Engineer: The target is a tail assembly chaperone from Pseudomonadota. Its site is mostly helical, with a short loop, and mixes hydrophobic and charged side chains.

Target sequence: MAQVIALGVGTEAFEFKVTNGEYNKFVDRMASGKSVQSAFNLLTATVDIKQRATLKDLLVDEENQPQAKLVMDLVGELTEAFTSDLPEVVKLQTSNSNSADAMATSNS

Starting minibinder, 69 residues: SEEEKEELEQRVLGELAAEFDRKALAAAAVGRERAREGDPERAKRELRREIIRLFPDFWRRWKEFRASV

Here is the predicted structure of the unmutated complex.
Amino acid sequence: MAQVIALGVGTEAFEFKVTNGEYNKFVDRMASGKSVQSAFNLLTATVDIKQRATLKDLLVDEENQPQAKLVMDLVGELTEAFTSDLPEVVKLQTSNSNSADAMATSNS
Amino acid sequence: SEEEKEELEQRVLGELAAEFDRKALAAAAVGRERAREGDPERAKRELRREIIRLFPDFWRRWKEFRASV
């Protein structure tokens, strides 16, 4: 199941369609120690195809190297949004949970 | 100055990303040892879980630094 997430860069808005498969690829690539490359791959693989060239142009510098600050800012927001919609896994060792804190931090 | 701020931000990001990359590689080395002990699928799941735990910490630290400058 894909989740559509919209993120803004300056005045431009980009739509990303993220699946568990693409997210898992992102995680697996990070295990090889190349987090900026993994982030760039996730962003370009999941963005709307009509916007891909524009996004790539924004993400690289004049020497066609990924701008780590922007790449990591975007993938951080993207993955935070993607993982926030997943069902929460709760620990079953306590009979009563204090669930109010999960609600209080969601929209700041 | 804006130039000094940008240079500092790039340096801190590089340090945080390098720290994350080192931790990810260390977790992968542990995962290879666990796989040799006879359960490679469990080792792979555990490695993925470790990366998923480490990345939000890196992101939070970067976000907090960026907000402070």
């Amino acid at each position: 199941m894909a989740q559509v997430i919209a993120l803004g860069v300056g005045t431009e808005a980009f739509e990303f369609k993220v699946t568990n498969g693409e997210y898992n690829k992102f995680v697996d690539r990070m295990a090889s120690g190349k987090s900026v490359q993994s982030a760039f791959n996730l962003l370009t693989a999941t963005v709307d195809i009509k916007q891909r060239a524009t996004l790539k142009d924004l993400l690289v510098d004049e020497e066609n190297q990924p701008q780590a600050k922007l790449v990591m800012d975007l993938v951080g927001e993207l993955t935070e949004a993607f993982t926030s919609d997943l069902p929460e896994v709760v620990k079953l060792q306590t009979s009563n949970s204090n669930s109010a804190d999960a609600m209080a931090t969601s929209n700041s | 100055s804006e130039e000094e701020k940008e240079e500092l931000e790039q340096r801190v990001l590089g340090e945080l990303a390098a720290e994350f990359d080192r931790k990810a590689l260390a977790a992968a080395a542990v995962g290879r040892e666990r796989a040799r002990e006879g359960d490679p699928e469990r080792a792979k799941r555990e490695l993925r879980r470790e990366i998923i735990r480490l990345f939000p910490d890196f992101w939070r630290r970067w976000k907090e630094f960026r907000a402070s400058v």

Analyst: All the structures and binding outcomes here are computational estimates, and none has been measured.

Engineer: Each mutant is compared with the working design, the best so far. What does L13F do in the binder's first helix?

Analyst: Predicted binding is about the same, so Leu13 stays. Both leucine and phenylalanine rest against the target's Ala68, Lys69 and Met72. Elsewhere, binder Phe55 gains contact with target Gly76, while binder Asp21 loses its hydrogen bond to the backbone of target Ser35.

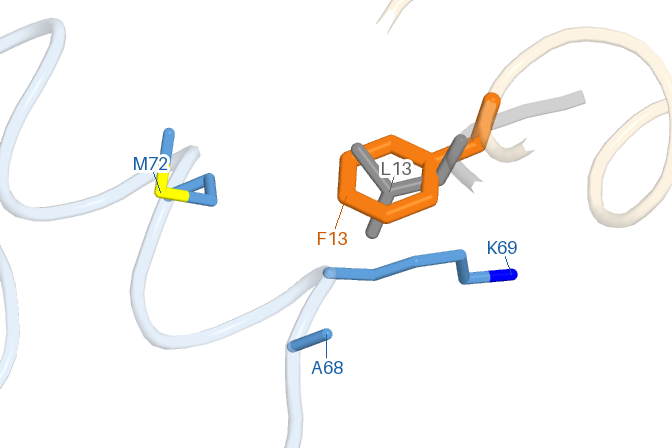
L13F beside target Ala68, Lys69 and Met72, with the old side chain gray, the new one orange and target residues blue. Dashes in these pictures mark polar contacts in a single prediction; the text counts only contacts that most of the models share.

Engineer: And D21E, further along that helix?

Analyst: It is predicted to destabilize the complex. Binder Asp21 lies against the target's loop residue Gly33 and hydrogen-bonds to both backbone and side chain of target Ser35. The mutant has no reliable placement. Glutamate keeps the charge, so its extra length may spoil those bonds.

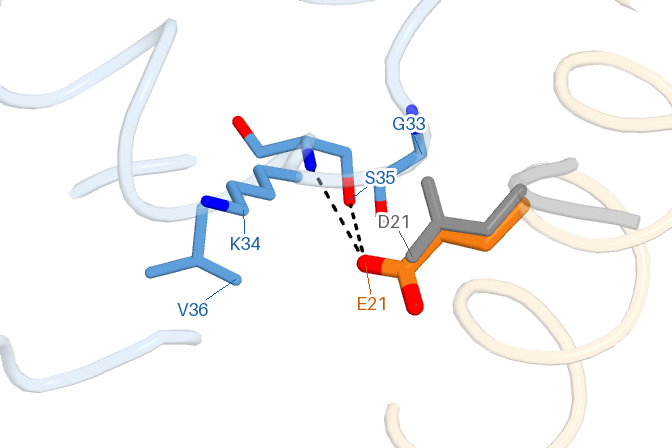
D21E with target Gly33, Lys34, Ser35 and Val36.

Engineer: What about F20W, next door?

Analyst: The modelled interface deteriorates. Binder Phe20 sits against target Met30 and Ser35. How the mutant binds is uncertain, but tryptophan's double ring may be too large for that space.

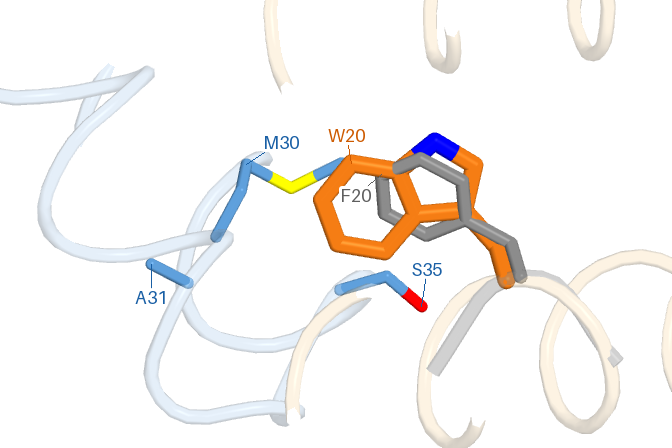
F20W near target Met30, Ala31 and Ser35.

Engineer: How does R66Q fare in the second helix?

Analyst: The modelled interaction holds steady, and the replacement is not adopted. Binder Arg66 forms a salt bridge with target Asp73, whereas glutamine only grazes that residue and target Lys69. This bridge appears dispensable.

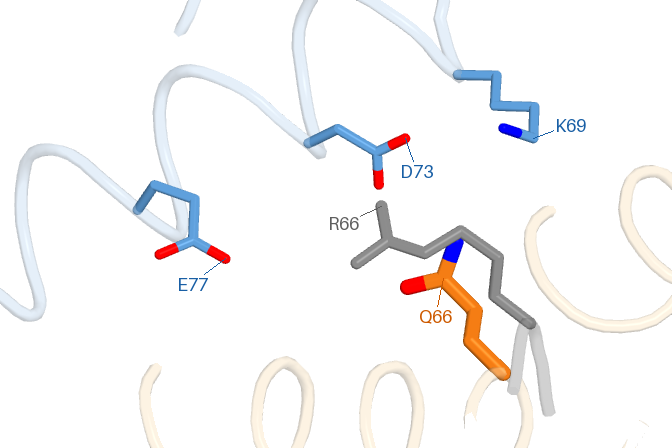
R66Q with target Lys69, Asp73 and Glu77.

Engineer: What happens with D21N?

Analyst: It is predicted to impair binding, and no dependable arrangement emerges. Asparagine is about aspartate's size, but it is neutral and trades an accepting oxygen for a hydrogen-bond donor. The bonds to target Ser35 may therefore need a carboxylate as well as a short reach.

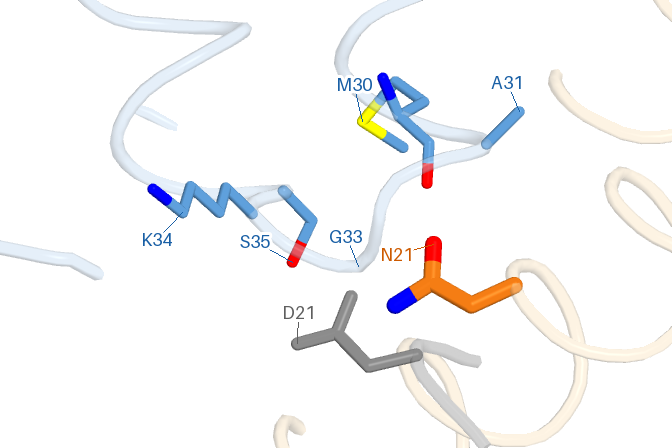
D21N beside target Met30, Gly33, Lys34 and Ser35.

Engineer: And D21W?

Analyst: The modelled interaction gets weaker, with the new contacts unresolved. A bulky indole probably neither fits beside target Gly33 nor reproduces aspartate's hydrogen bonds to target Ser35.

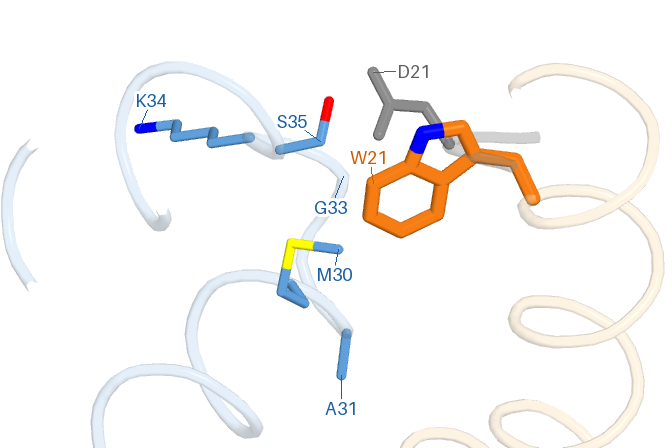
D21W beside target Met30, Gly33, Lys34 and Ser35.

Engineer: What does I51F do in the second helix?

Analyst: It is predicted to diminish binding. Binder Ile51 nestles against a hydrophobic patch of target Val27, Met30 and Ala31. The mutant cannot be positioned with certainty, but since phenylalanine is also hydrophobic, the size and rigidity of its ring are the likely problem.

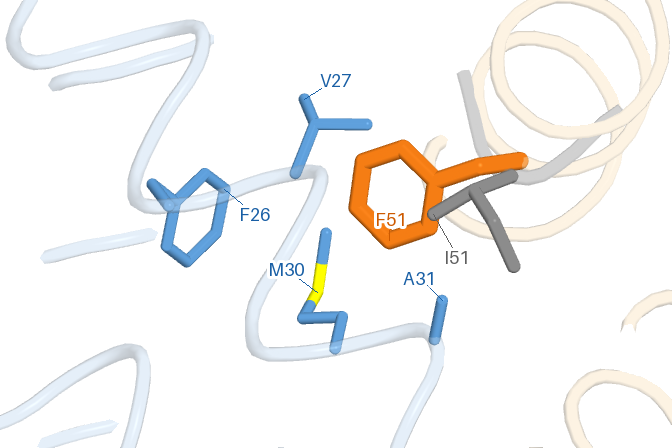
I51F laid onto the working design's pose, with target Phe26, Val27, Met30 and Ala31.

Engineer: How about K63E, in the same helix?

Analyst: This replacement is predicted to destabilize the complex. Binder Lys63 makes a salt bridge with target Glu80. The mutant's geometry is unclear, but reversing the charge would plausibly turn that attraction into repulsion.

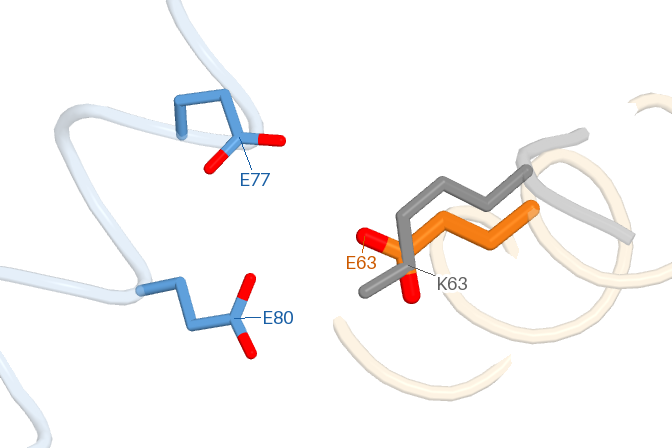
K63E with target Glu77 and Glu80.

Engineer: Back in the first helix, what comes of L13W?

Analyst: The modelled interface deteriorates, leaving no trustworthy structure to inspect. The surface formed by target Ala68, Lys69 and Met72 accepts leucine or phenylalanine, so tryptophan may exceed the room available.

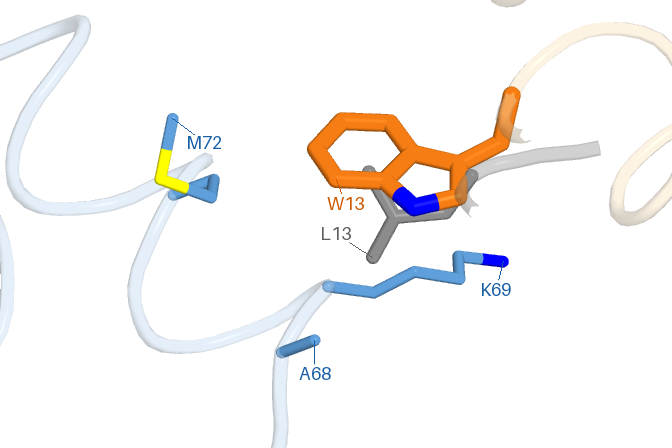
L13W beside target Ala68, Lys69 and Met72.

Engineer: And F55L, in the second helix?

Analyst: Predicted binding is essentially unchanged, so Phe55 stays. Its ring contacts target Phe26, Met30 and Met72, while leucine only brushes target Tyr23, Val27 and Met30. Binder Leu13 and Leu25 lose contacts too, but binder Ala24 reaches target Ala31, and binder Trp59 picks up target Met72 and Val75. These gains may offset the losses.

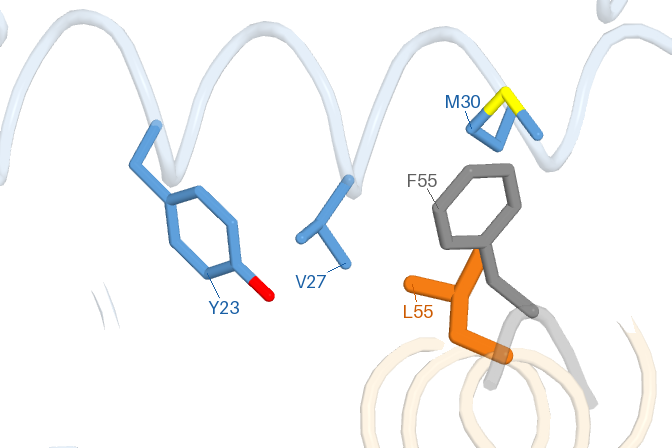
F55L with the old binder laid onto the new pose, near target Tyr23, Val27 and Met30.

Engineer: What is the result of R48T, earlier in that helix?

Analyst: It is predicted to impair binding. Binder Arg48 lies along target Asn24 and Val27 and forms a salt bridge with target Asp28. The mutant's placement is doubtful, but short, neutral threonine presumably supplies neither the reach nor the charge.

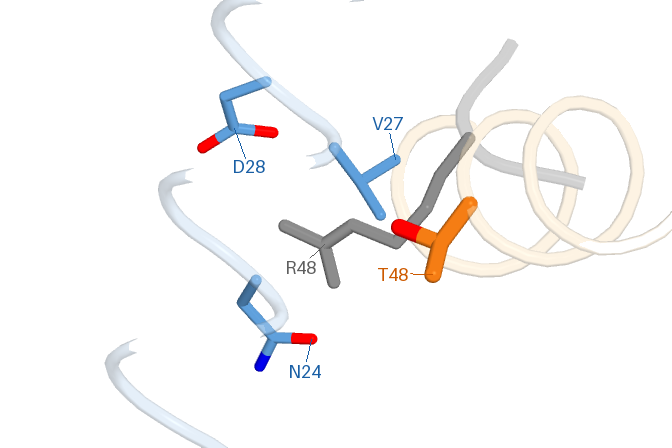
R48T with target Asn24, Val27 and Asp28.

Engineer: What about K63R?

Analyst: The modelled interaction is comparable, and Lys63 is retained. Arginine preserves the salt bridge with target Glu80, although binder Ile52 loses contact with target Tyr23. Together with K63E, this suggests that positive charge matters more here than which side chain carries it.

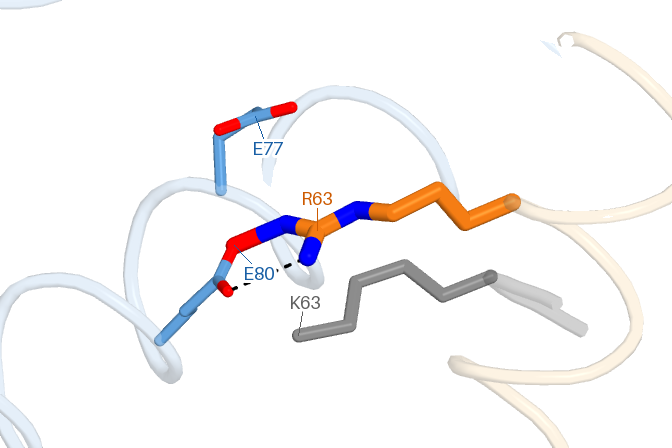
K63R with target Glu77 and Glu80.

Engineer: How does F20S turn out?

Analyst: The modelled interaction gets weaker, and the binder has no well-defined position. Small, polar serine probably cannot replace the nonpolar surface that phenylalanine offers to target Met30 and Ser35. The working design is still the starting sequence.

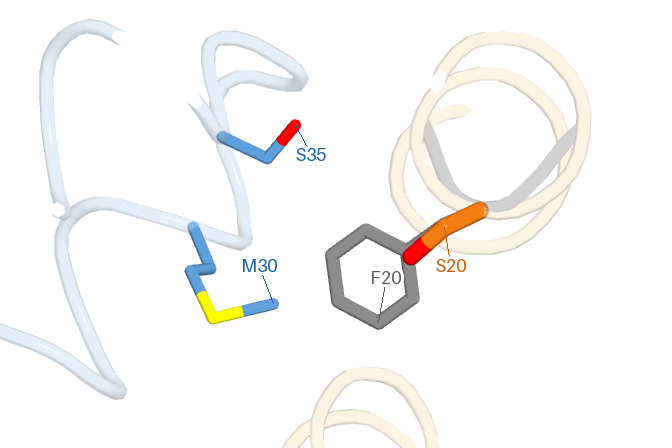
F20S near target Met30 and Ser35.

Engineer: What does P56Q do in the second helix?

Analyst: It is predicted to stabilize the complex greatly, and this mutant becomes the working design. Binder Pro56 has no consistent target contact, and glutamine merely skims target Thr83. Binder Leu47 and Phe55 lose their contacts with target Ala31 and Met72, respectively, and binder Arg66 comes near the like-charged target Lys69.

These contacts do not explain the gain. Proline lacks the backbone hydrogen that helices use for bonding, so replacing it may let this helix settle into a more favorable shape.

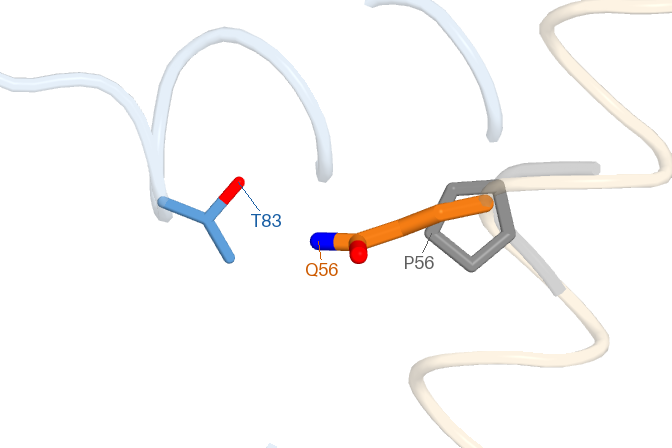
P56Q near target Thr83.

Engineer: On that background, what about F20L?

Analyst: The modelled interface improves, and the replacement is carried forward. Binder Leu20 keeps contact with target Ser35 but gives up target Met30, while binder Phe55 gains target Val75. A medium-sized hydrophobic residue may let the helices seat better. That fits the poorer results for tryptophan and serine, though those mutants lack P56Q.

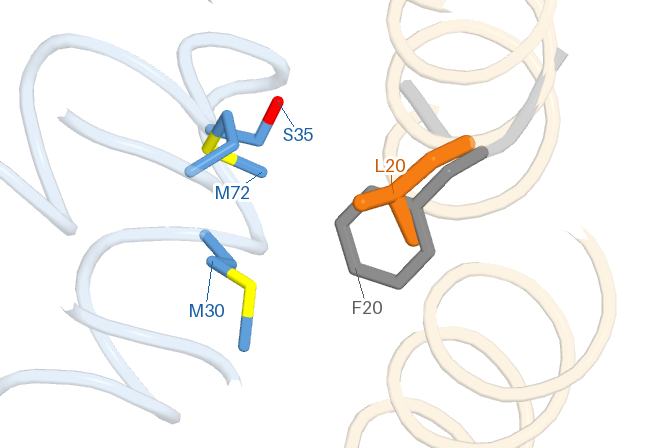
F20L with target Met30, Ser35 and Met72.

Engineer: And A17L, about a helical turn earlier?

Analyst: It is predicted to boost binding and joins the working design. Binder Ala17 scarcely reaches target Ser35, whereas leucine extends to target Val36 and Met72. The added hydrophobic contact seems to outweigh a lost salt bridge between binder Glu9 and target Lys69.

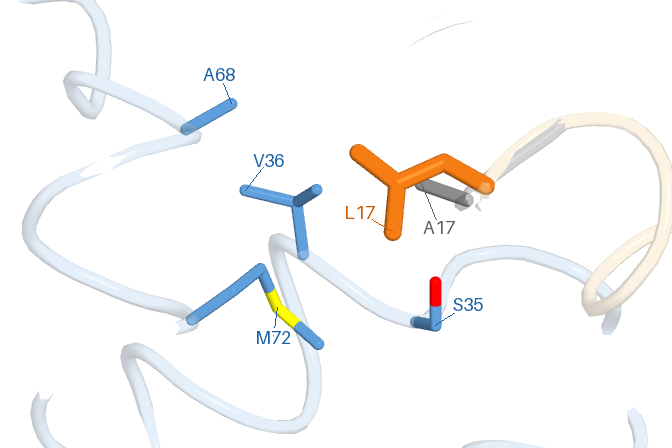
A17L among target Ser35, Val36, Ala68 and Met72.

Engineer: What happens with K44N, in the second helix?

Analyst: Predicted binding hardly moves, so Lys44 remains. Lysine has only marginal contact with target Asp28, and asparagine has no lasting contact at all. The position appears peripheral.

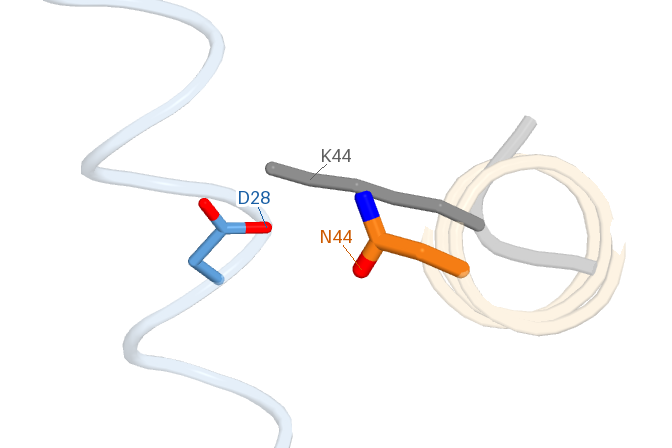
K44N near target Asp28.

Engineer: How does W59S fare, further along?

Analyst: It is predicted to diminish binding. Binder Trp59 spreads across target Asp73, Gly76 and Glu77 and hydrogen-bonds to target Glu80. Serine maintains none of this, and the returning salt bridge between binder Glu9 and target Lys69 apparently cannot compensate. Glycine's lack of a side chain probably leaves a flat spot suited to a broad ring.

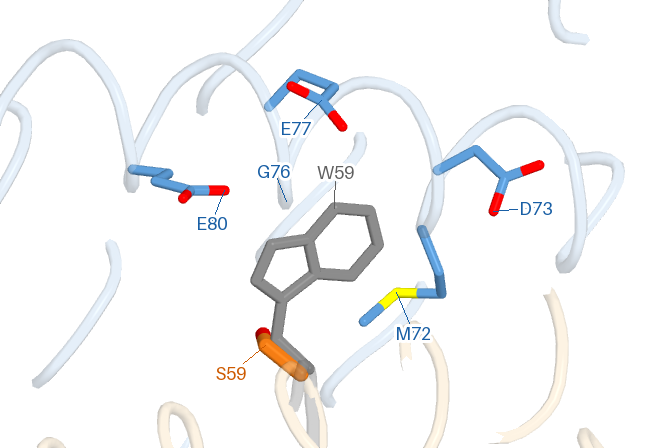
W59S with target Met72, Asp73, Gly76, Glu77 and Glu80.

Engineer: What about I51L?

Analyst: The modelled interface is about as good as before, and Ile51 stays. Leucine covers the same target residues, Val27, Met30 and Ala31. Given the I51F result, this patch seems to prefer a medium aliphatic side chain, with either branching pattern.

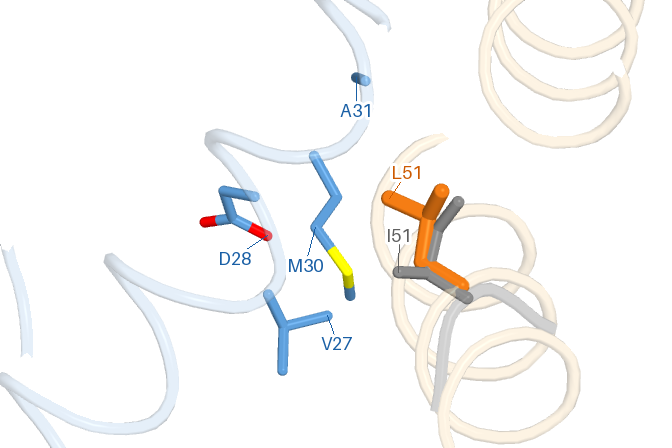
I51L beside target Val27, Asp28, Met30 and Ala31.

Engineer: Which design is best overall?

Analyst: The one carrying P56Q, F20L and A17L. It is predicted to bind far better than the start, and its interface is modelled with confidence.

Final sequence: SEEEKEELEQRVLGELLAELDRKALAAAAVGRERAREGDPERAKRELRREIIRLFQDFWRRWKEFRASV

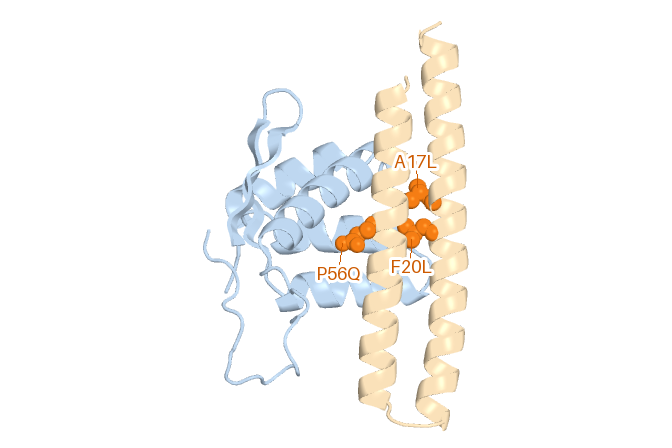
The whole final complex, with the target pale blue, the binder pale orange and the side chains that differ from the start as orange spheres.

Engineer: So what does this target want from a binder?

Analyst: On the binder's first helix, the predictions favor medium hydrophobic side chains: Leu13 against target Ala68 and Lys69, Leu17 against target Val36 and Met72, and Leu20 against target Ser35. They also favor the short carboxylate of binder Asp21 for hydrogen bonding to that serine.

On the second helix, they favor isoleucine or leucine at position 51 and the broad ring of Trp59, with Ile52, Phe55, Phe58 and Trp62 extending the contact surface. Positive charges at binder positions 48 and 63 pair with target Asp28 and Glu80. Glutamine is strongly preferred over proline at binder position 56, possibly for the helix's sake.

In the binder, the predictions argue against tryptophan at 13 or 20, phenylalanine at 51, small polar residues at 20, 48 or 59, a negative charge at 63, and even close substitutes for Asp21.